Design review of an antibody Fv against a Micromonospora DUF1508 protein

The target was a DUF1508 domain-containing protein from Micromonospora, and the sequence used may be just one of its domains.

Target sequence: MTVQRSGGLAGVTQEIVVESDGRWRYRVSRGRDAGTAKTGRLNAAQLKRLHLLLGDPSFGSAFYPRSCADGFHYSLRTGQRRVEWDDCGRGNPAEVVRAIVALLTDVTAF

Starting Fv: VH: EVQLVESGGGLVQPGGSLRLSCAASGYTFSSYRIHWVRQAPGKGLEWVGYNTPRNDYTNYNEKFKGRFTISSDKSKNTAYLQMNSLRAEDTAVYYCSRINSKGTSVYWGQGTLVTVSS VL: DIQMTQSPSSLSASVGDRVTITCRASQAIVLFLAWYQQKPGKAPKLLIYSADYLATGVPSRFSGSGSGTDFTLTISSLQPEDFATYYCQELLNYPWTFGQGTKVEIK

The site combined strands and loops. VH faced mainly the target loops around Ser67 to Asp70 and Asp87 to Arg90, VL faced the region around Val12, Arg30 and Phe72, and both reached Leu9. Binder residues are labelled VH or VL and numbered sequentially along each chain; unlabelled positions belong to the target. All structures and outcomes here were computed, and none was measured. Each step was made on the best design so far, the incumbent, and compared with it.

Step 1. The variant with VH Ser30 to Thr and VH Val106 to Phe was predicted to be a much weaker binder than the starting design. VH Ser30 had only grazed Ser67, while VH Val106 had packed against Leu9. The variant could not be placed reliably on the target. A phenyl ring may have crowded Leu9, though neither substitution was tested alone.

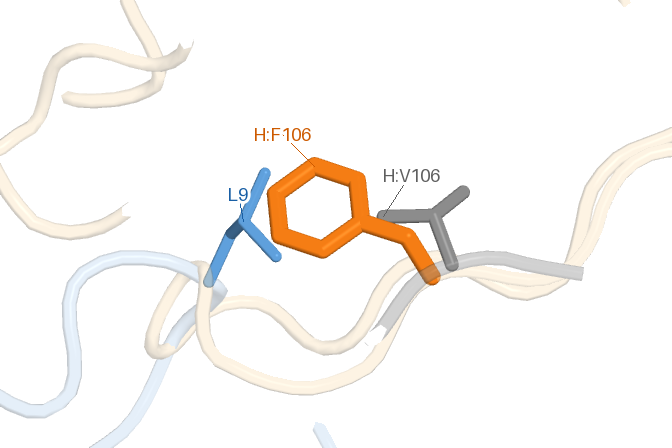
VH Val106 to Phe near Leu9, with the variant laid onto the earlier pose (in close-ups, old side chains are gray, new ones orange and target residues blue). Here and below, any dashes link polar atoms that lie close in one sampled model; the description keeps to bonds found in a majority of the models.

Step 2. With VH Ser31 to Phe, VH Tyr57 to Asp, VH Ile99 to Arg and VL Tyr94 to Gly, the binder held the target less firmly in the model. VH Phe31 kept the backbone hydrogen bond to Ala69, and VH Asp57 reached Arg90 as well as Cys88. However, VH Arg99 gave up the packing on Leu9, and VL Gly94 could not hydrogen bond to Asp87. Backbone bonds from Asp87 and Cys88 to VH also disappeared, suggesting a looser grip on that loop.

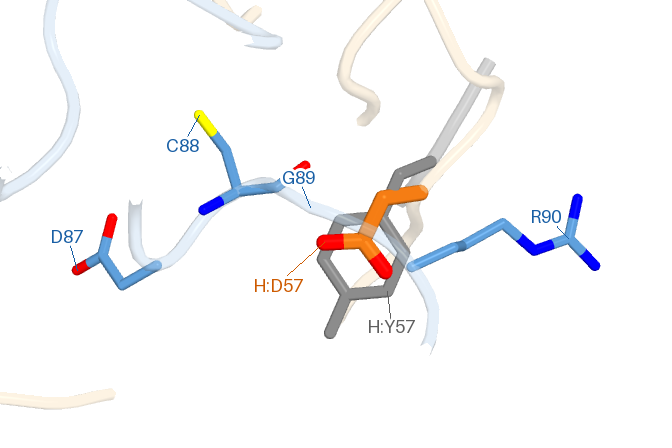
VH Tyr57 to Asp beside Asp87, Cys88, Gly89 and Arg90.

Step 3. Carrying VL Phe32 to His and VL Leu92 to Asn, the binder was expected to bind better than the incumbent. VL His32 still packed on Val12 and Phe72, though no longer on Ala10 or Gln14. Where the leucine had merely brushed Arg5, VL Asn92 hydrogen bonded to it through both backbone and side chain. An amide suits an arginine neighbour better than a hydrocarbon does, which may explain the gain. Both substitutions were carried forward.

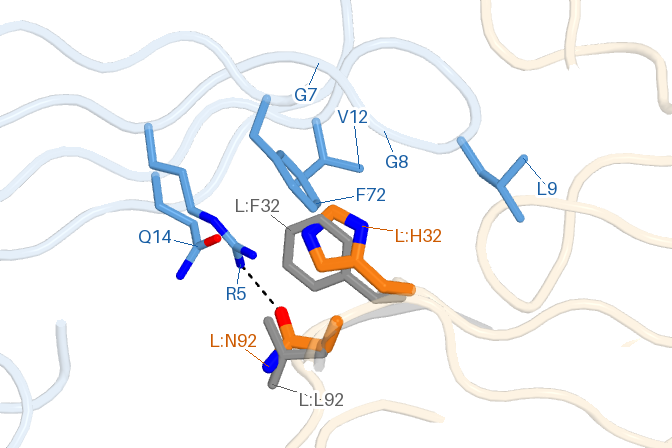
VL Phe32 to His and VL Leu92 to Asn with Arg5, Val12, Gln14 and Phe72.

Step 4. Under VH Arg54 to Lys, VH Asp56 to Gly, VH Thr104 to Asn and VL Ala55 to Gln, predicted binding was better. VH Lys54 packed on Ser67 as the arginine had, while VH Gly56 lost a backbone bond to Arg90. VH Asn104 came lightly against Leu9 and Ala10, and VL Gln55 stayed clear of the target. Nearby, VH Ser101 gained a bond to the Ala69 backbone and packing on Asp70, so CDR-H3 may have settled more favorably. All four entered the incumbent.

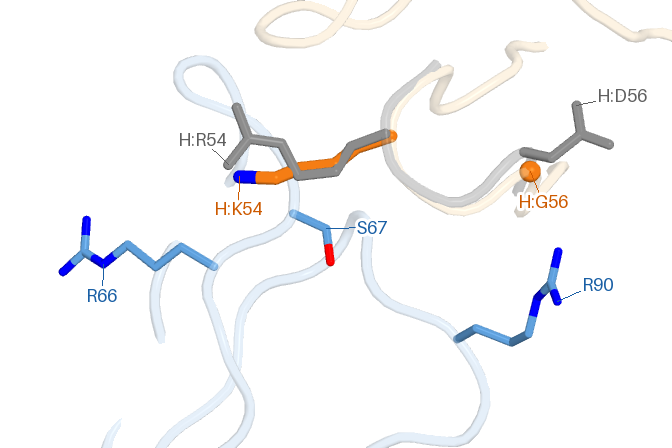
VH Arg54 to Lys and VH Asp56 to Gly near Arg66, Ser67 and Arg90.

Step 5. As a result of VH Tyr32 to Val and VH Ile99 to Gln, computed affinity fell sharply. The tyrosine had lain against Ala69 and Asp70, and the isoleucine against Leu9. No dependable complex emerged, plausibly because shrinking one side chain and making the other polar weakened both patches.

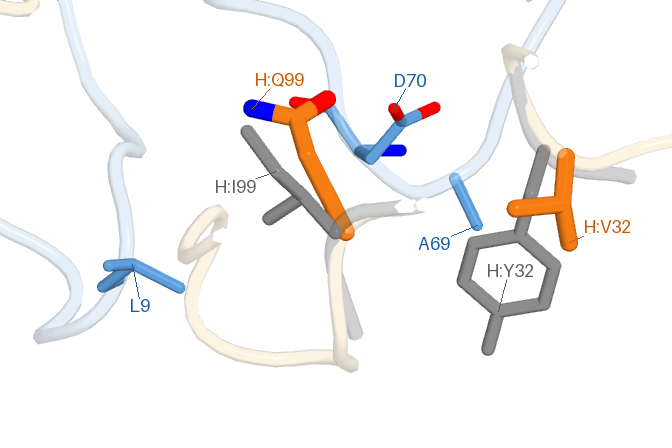
VH Tyr32 to Val and VH Ile99 to Gln near Leu9, Ala69 and Asp70, laid onto the earlier pose.

Step 6. The variant with VH Ser30 to Leu, VH Lys54 to Arg, VH Gly56 to Asp and VL Asn92 to Thr was modelled as a weaker binder. Contacts with Ser67 were unchanged, and VH Asp56 regained its backbone bond to Arg90. VL Thr92 kept the backbone bond to Arg5 but lost the side-chain one. That loss was a plausible cause, although half of step 4 was undone at the same time.

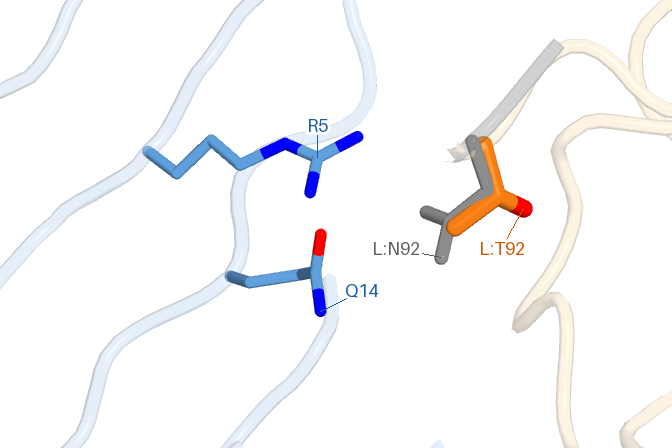
VL Asn92 to Thr beside Arg5 and Gln14.

Step 7. With VH Ser101 to Pro and VL Tyr94 to Phe, the binder was predicted to hold the target more firmly. VH Pro101 gave up the serine's bond to Ala69 but still packed on Asp70. VL Phe94 only skimmed Asp87, as the tyrosine did by then, and VL Tyr53 regained a hydrogen bond to Asp33. Proline may have stiffened CDR-H3 in a useful shape, though the contacts did not establish this. The pair was kept.

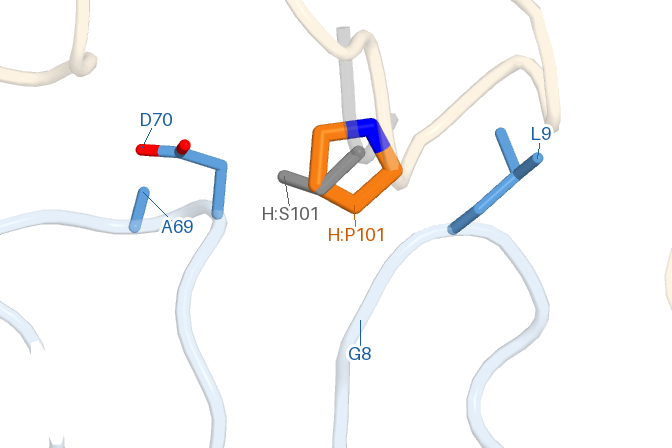
VH Ser101 to Pro with Gly8, Leu9, Ala69 and Asp70.

Step 8. Carrying VH Asn100 to Ser and VH Pro101 to Asn, the binder was expected to bind worse. VH position 100 stayed marginal to Leu9, but VH Asn101 traded the proline's packing on Asp70 for glancing contacts. VH Tyr50 also lost its bond to the Asp87 backbone. The result was consistent with a benefit from the compact, rigid proline.

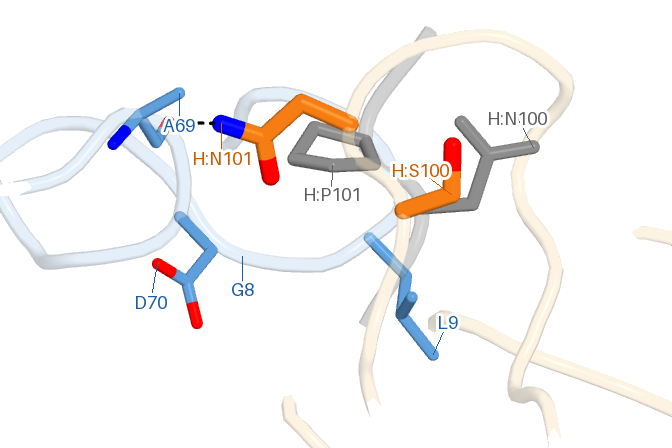
VH Asn100 to Ser and VH Pro101 to Asn near Gly8, Leu9, Ala69 and Asp70.

Step 9. Under VH Ser31 to Ile, VH Lys54 to Tyr, VL Asn92 to Asp and VL Phe94 to Tyr, computed binding was far worse. The replaced residues had hydrogen bonded to Ala69, Arg66 and Arg5, and lightly touched Asp87, respectively. The model found no convincing arrangement of the complex, so the cause remained unassigned.

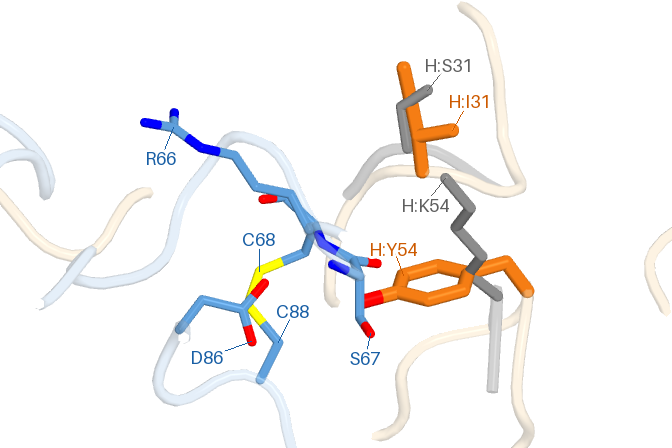
VH Ser31 to Ile and VH Lys54 to Tyr near Arg66, Ser67 and Cys68, laid onto the earlier pose.

Step 10. As a result of VL His32 to Phe and VL Tyr53 to Lys, predicted affinity decreased greatly. VL Phe32 still covered Val12 and Phe72, and added Gly7. VL Lys53 lost both the tyrosine's packing on Arg30 and its bond to Asp33, perhaps repelled by the arginine. CDR-H3 contacts also rearranged, with VH Ile99 leaving Leu9 and VH Pro101 leaving Asp70.

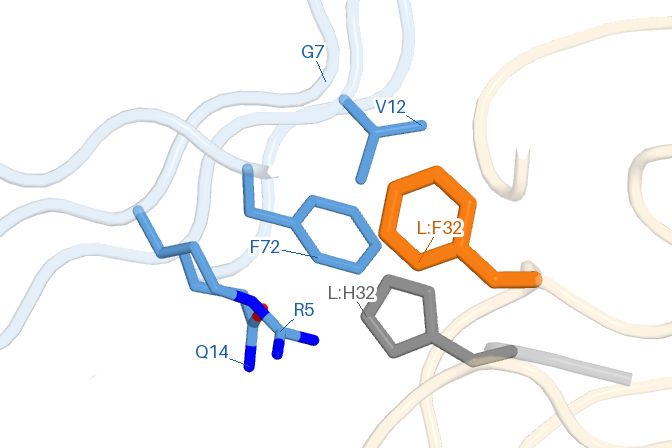
VL His32 to Phe with Arg5, Gly7, Val12, Gln14 and Phe72.

Step 11. The variant with VH Tyr50 to Phe and VL Ser50 to Gly was about equal to the incumbent in predicted binding. Losing the hydroxyls removed bonds to the Asp87 backbone and to Arg30, but VL Gly50 kept its backbone bond to Arg30. Either those hydroxyls mattered little, or new packing on Cys88 and Leu9 elsewhere compensated. The incumbent stayed.

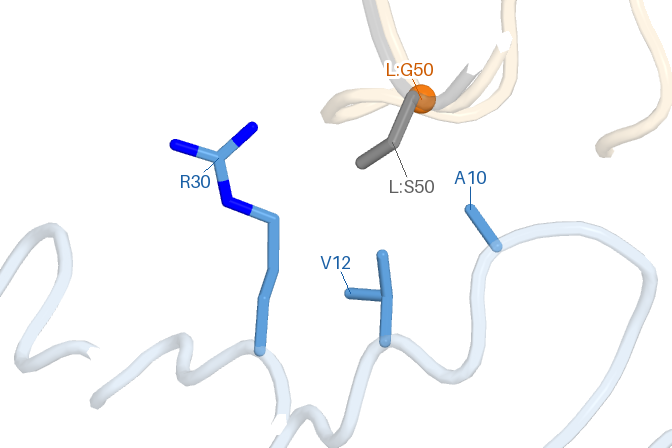
VL Ser50 to Gly near Ala10, Val12 and Arg30.

Step 12. With VH Arg33 to Gln, VH Pro101 to Leu, VL Tyr49 to Gly and VL Asp52 to Thr, the modelled hold on the target was much less firm. VH Arg33 had formed salt bridges with Asp70 and Asp87, and VL Asp52 with Arg30. VH Pro101 had packed on Asp70, and VL Tyr49 on Leu9 and Ala10. No reliable binding mode remained, plausibly because charge pairing was stripped from both chains at once.

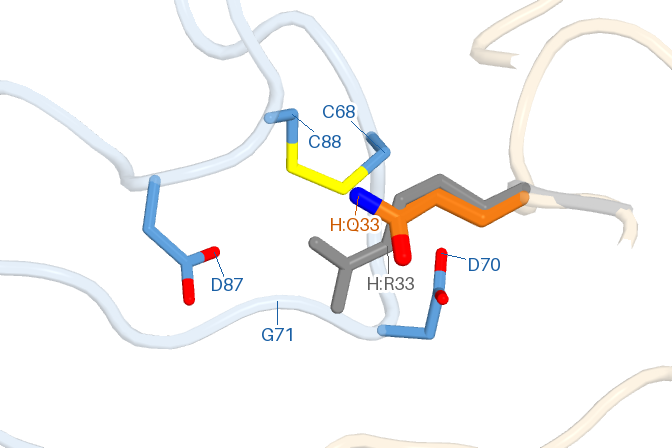
VH Arg33 to Gln among Cys68, Asp70, Asp87 and Cys88, laid onto the earlier pose.

Step 13. Carrying VH Ser31 to Asp and VH Ser105 to Lys, the binder was expected to bind much like the incumbent. VH Asp31 preserved the bond to Ala69, which used only backbone atoms, and VH Lys105 stayed at the fringe of Leu9. VH Lys54 lost its bond to Arg66 without evident cost. Both new charges seemed tolerated, but neither was kept.

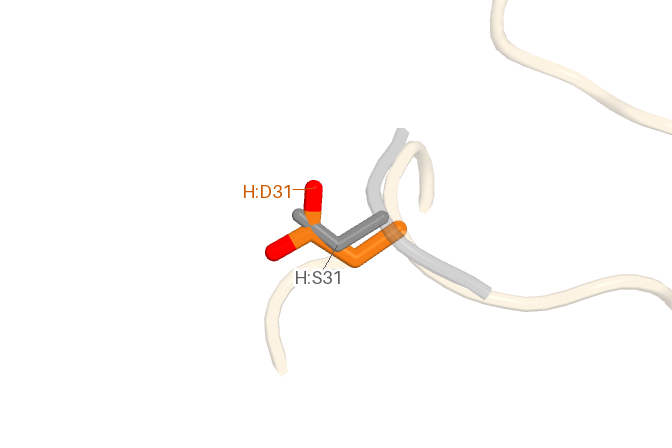
VH Ser31 to Asp, with no target residue close enough to draw.

Step 14. Under VH Pro101 to Gly and VL Tyr49 to Trp, predicted binding was worse. The larger ring of VL Trp49 packed on the same Leu9 and Ala10. VH Gly101 only brushed Asp70, and VL Tyr53 lost its bond to Asp33. Added flexibility in CDR-H3 may have contributed.

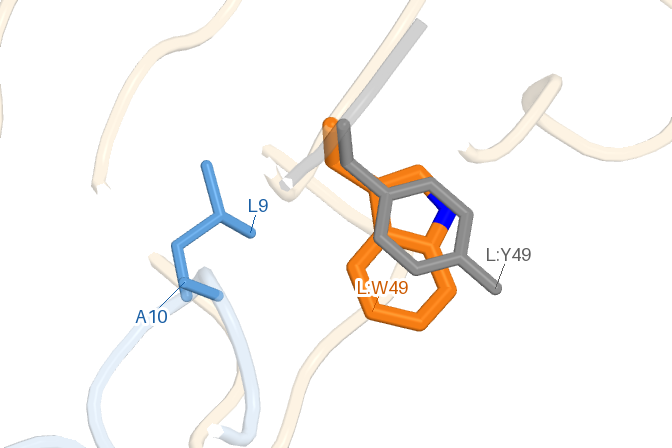
VL Tyr49 to Trp against Leu9 and Ala10.

Step 15. As a result of VH Asn55 to Trp and VH Tyr57 to Leu, computed affinity dropped steeply. VH Trp55 still hydrogen bonded to Ser67 and added packing on Ser67 and Arg90, while VH Leu57 kept contact with Arg90. Only the packing of VH Thr52 on Ser67 was lost, so the contacts did not explain a fall this large.

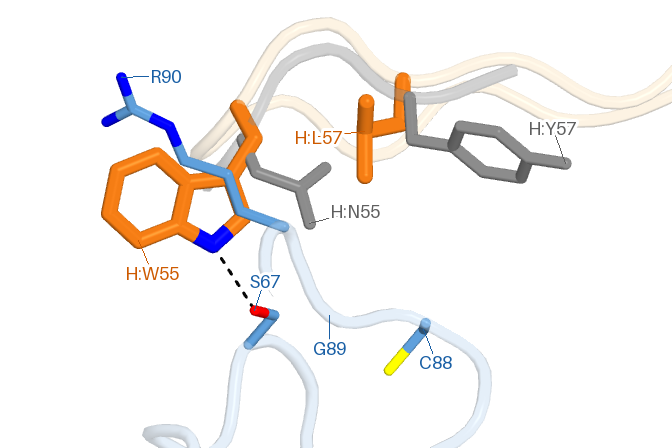
VH Asn55 to Trp and VH Tyr57 to Leu near Ser67, Cys88 and Arg90.

Step 16. The variant with VH Arg33 to Ile, VH Lys54 to Asp, VH Ile99 to Val and VH Ser105 to Thr was predicted to be a far weaker binder. Its position on the target was unresolved. Isoleucine could not replace the salt bridges to Asp70 and Asp87, a likely cause, as in step 12. The contacts of VH Lys54 with Arg66 and Ser67, and of VH Ile99 with Leu9 and Asp70, were also at stake.

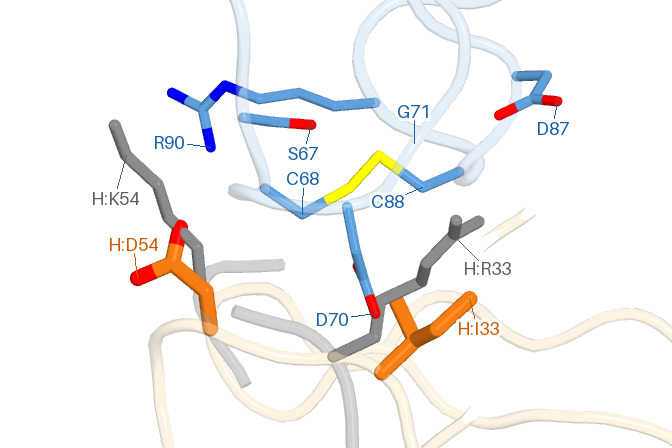
VH Arg33 to Ile and VH Lys54 to Asp near Ser67, Asp70 and Asp87, laid onto the earlier pose.

Step 17. With VH Tyr32 to Gln, VH Tyr50 to Phe, VH Pro101 to Ile and VL Ser50 to Ile, the binder held the target far less firmly in the model. VH Gln32 scarcely reached Ala69 and Asp70, and VL Ile50 exchanged its bonds to Arg30 for packing on Leu9. VH Ile101 spread onto Gly8 and Gly71, while VH Ile99 left Leu9. VH Phe50, now against Cys88, had been tolerated in step 11, making the other substitutions likelier causes.

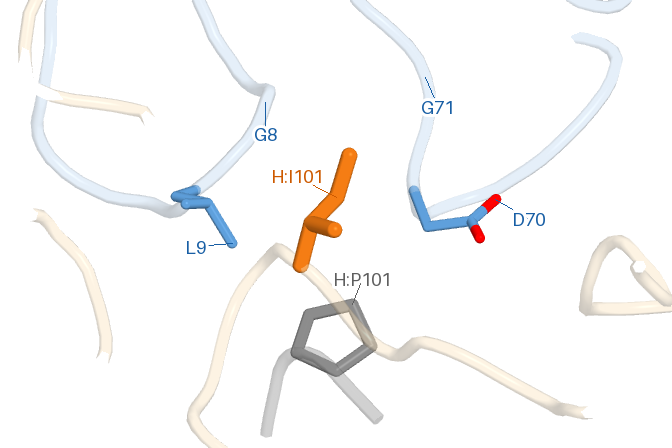
VH Pro101 to Ile with Gly8, Leu9, Asp70 and Gly71, the old binder laid onto the new pose.

Step 18. Carrying VH Asn55 to Asp, VH Tyr57 to Ser, VH Pro101 to Leu and VL Leu91 to Ile, the binder was expected to bind much worse. VH Asp55 kept the bond to Ser67 and added bonds to Arg90, while VH Ser57 bonded to the Cys88 backbone. VH Leu101 packed on Asp70 and Gly71, and VL Ile91 lost a slight contact with Leu9. The richer contacts did not account for the decline.

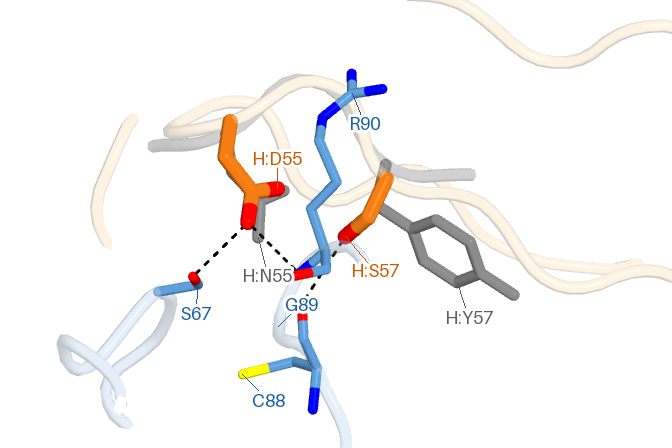
VH Asn55 to Asp and VH Tyr57 to Ser near Ser67, Cys88 and Arg90.

The best design was the one from step 7, with a confidently modelled interface and far better predicted binding than the start. It carried VH Lys54, Gly56, Pro101 and Asn104, and VL His32, Gln55, Asn92 and Phe94.

Final Fv: VH: EVQLVESGGGLVQPGGSLRLSCAASGYTFSSYRIHWVRQAPGKGLEWVGYNTPKNGYTNYNEKFKGRFTISSDKSKNTAYLQMNSLRAEDTAVYYCSRINPKGNSVYWGQGTLVTVSS VL: DIQMTQSPSSLSASVGDRVTITCRASQAIVLHLAWYQQKPGKAPKLLIYSADYLQTGVPSRFSGSGSGTDFTLTISSLQPEDFATYYCQELNNFPWTFGQGTKVEIK

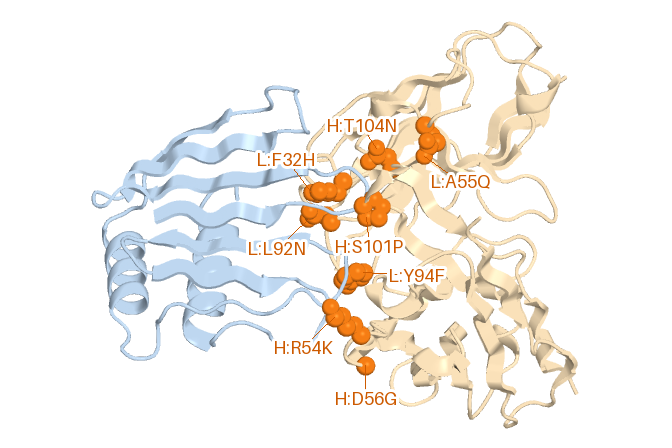
The final complex, with the target pale blue, the binder pale orange and side chains that differ from the start as orange spheres.

The predictions favored complementary charges on both chains: VH Arg33 against Asp70 and Asp87, and VL Asp52 against Arg30, supported by the ring and hydroxyl of VL Tyr53. They favored nonpolar cover for Leu9 from VH Ile99, VH Val106 and VL Tyr49, an aromatic VH Tyr32 over Ala69 and Asp70, and a compact VH Pro101 beside Asp70. In VL, they favored His32 on Val12 and Phe72, and the amide of Asn92 at Arg5. VH positions 31 and 105, and the hydroxyls at position 50 of both chains, appeared more forgiving.

The predictions argued against removing the salt bridges, making the cover on Leu9 polar, replacing the proline, or changing VH Asn55 and Tyr57 together, even when new contacts appeared. Every step combined substitutions, so each of these preferences remained an inference about its position.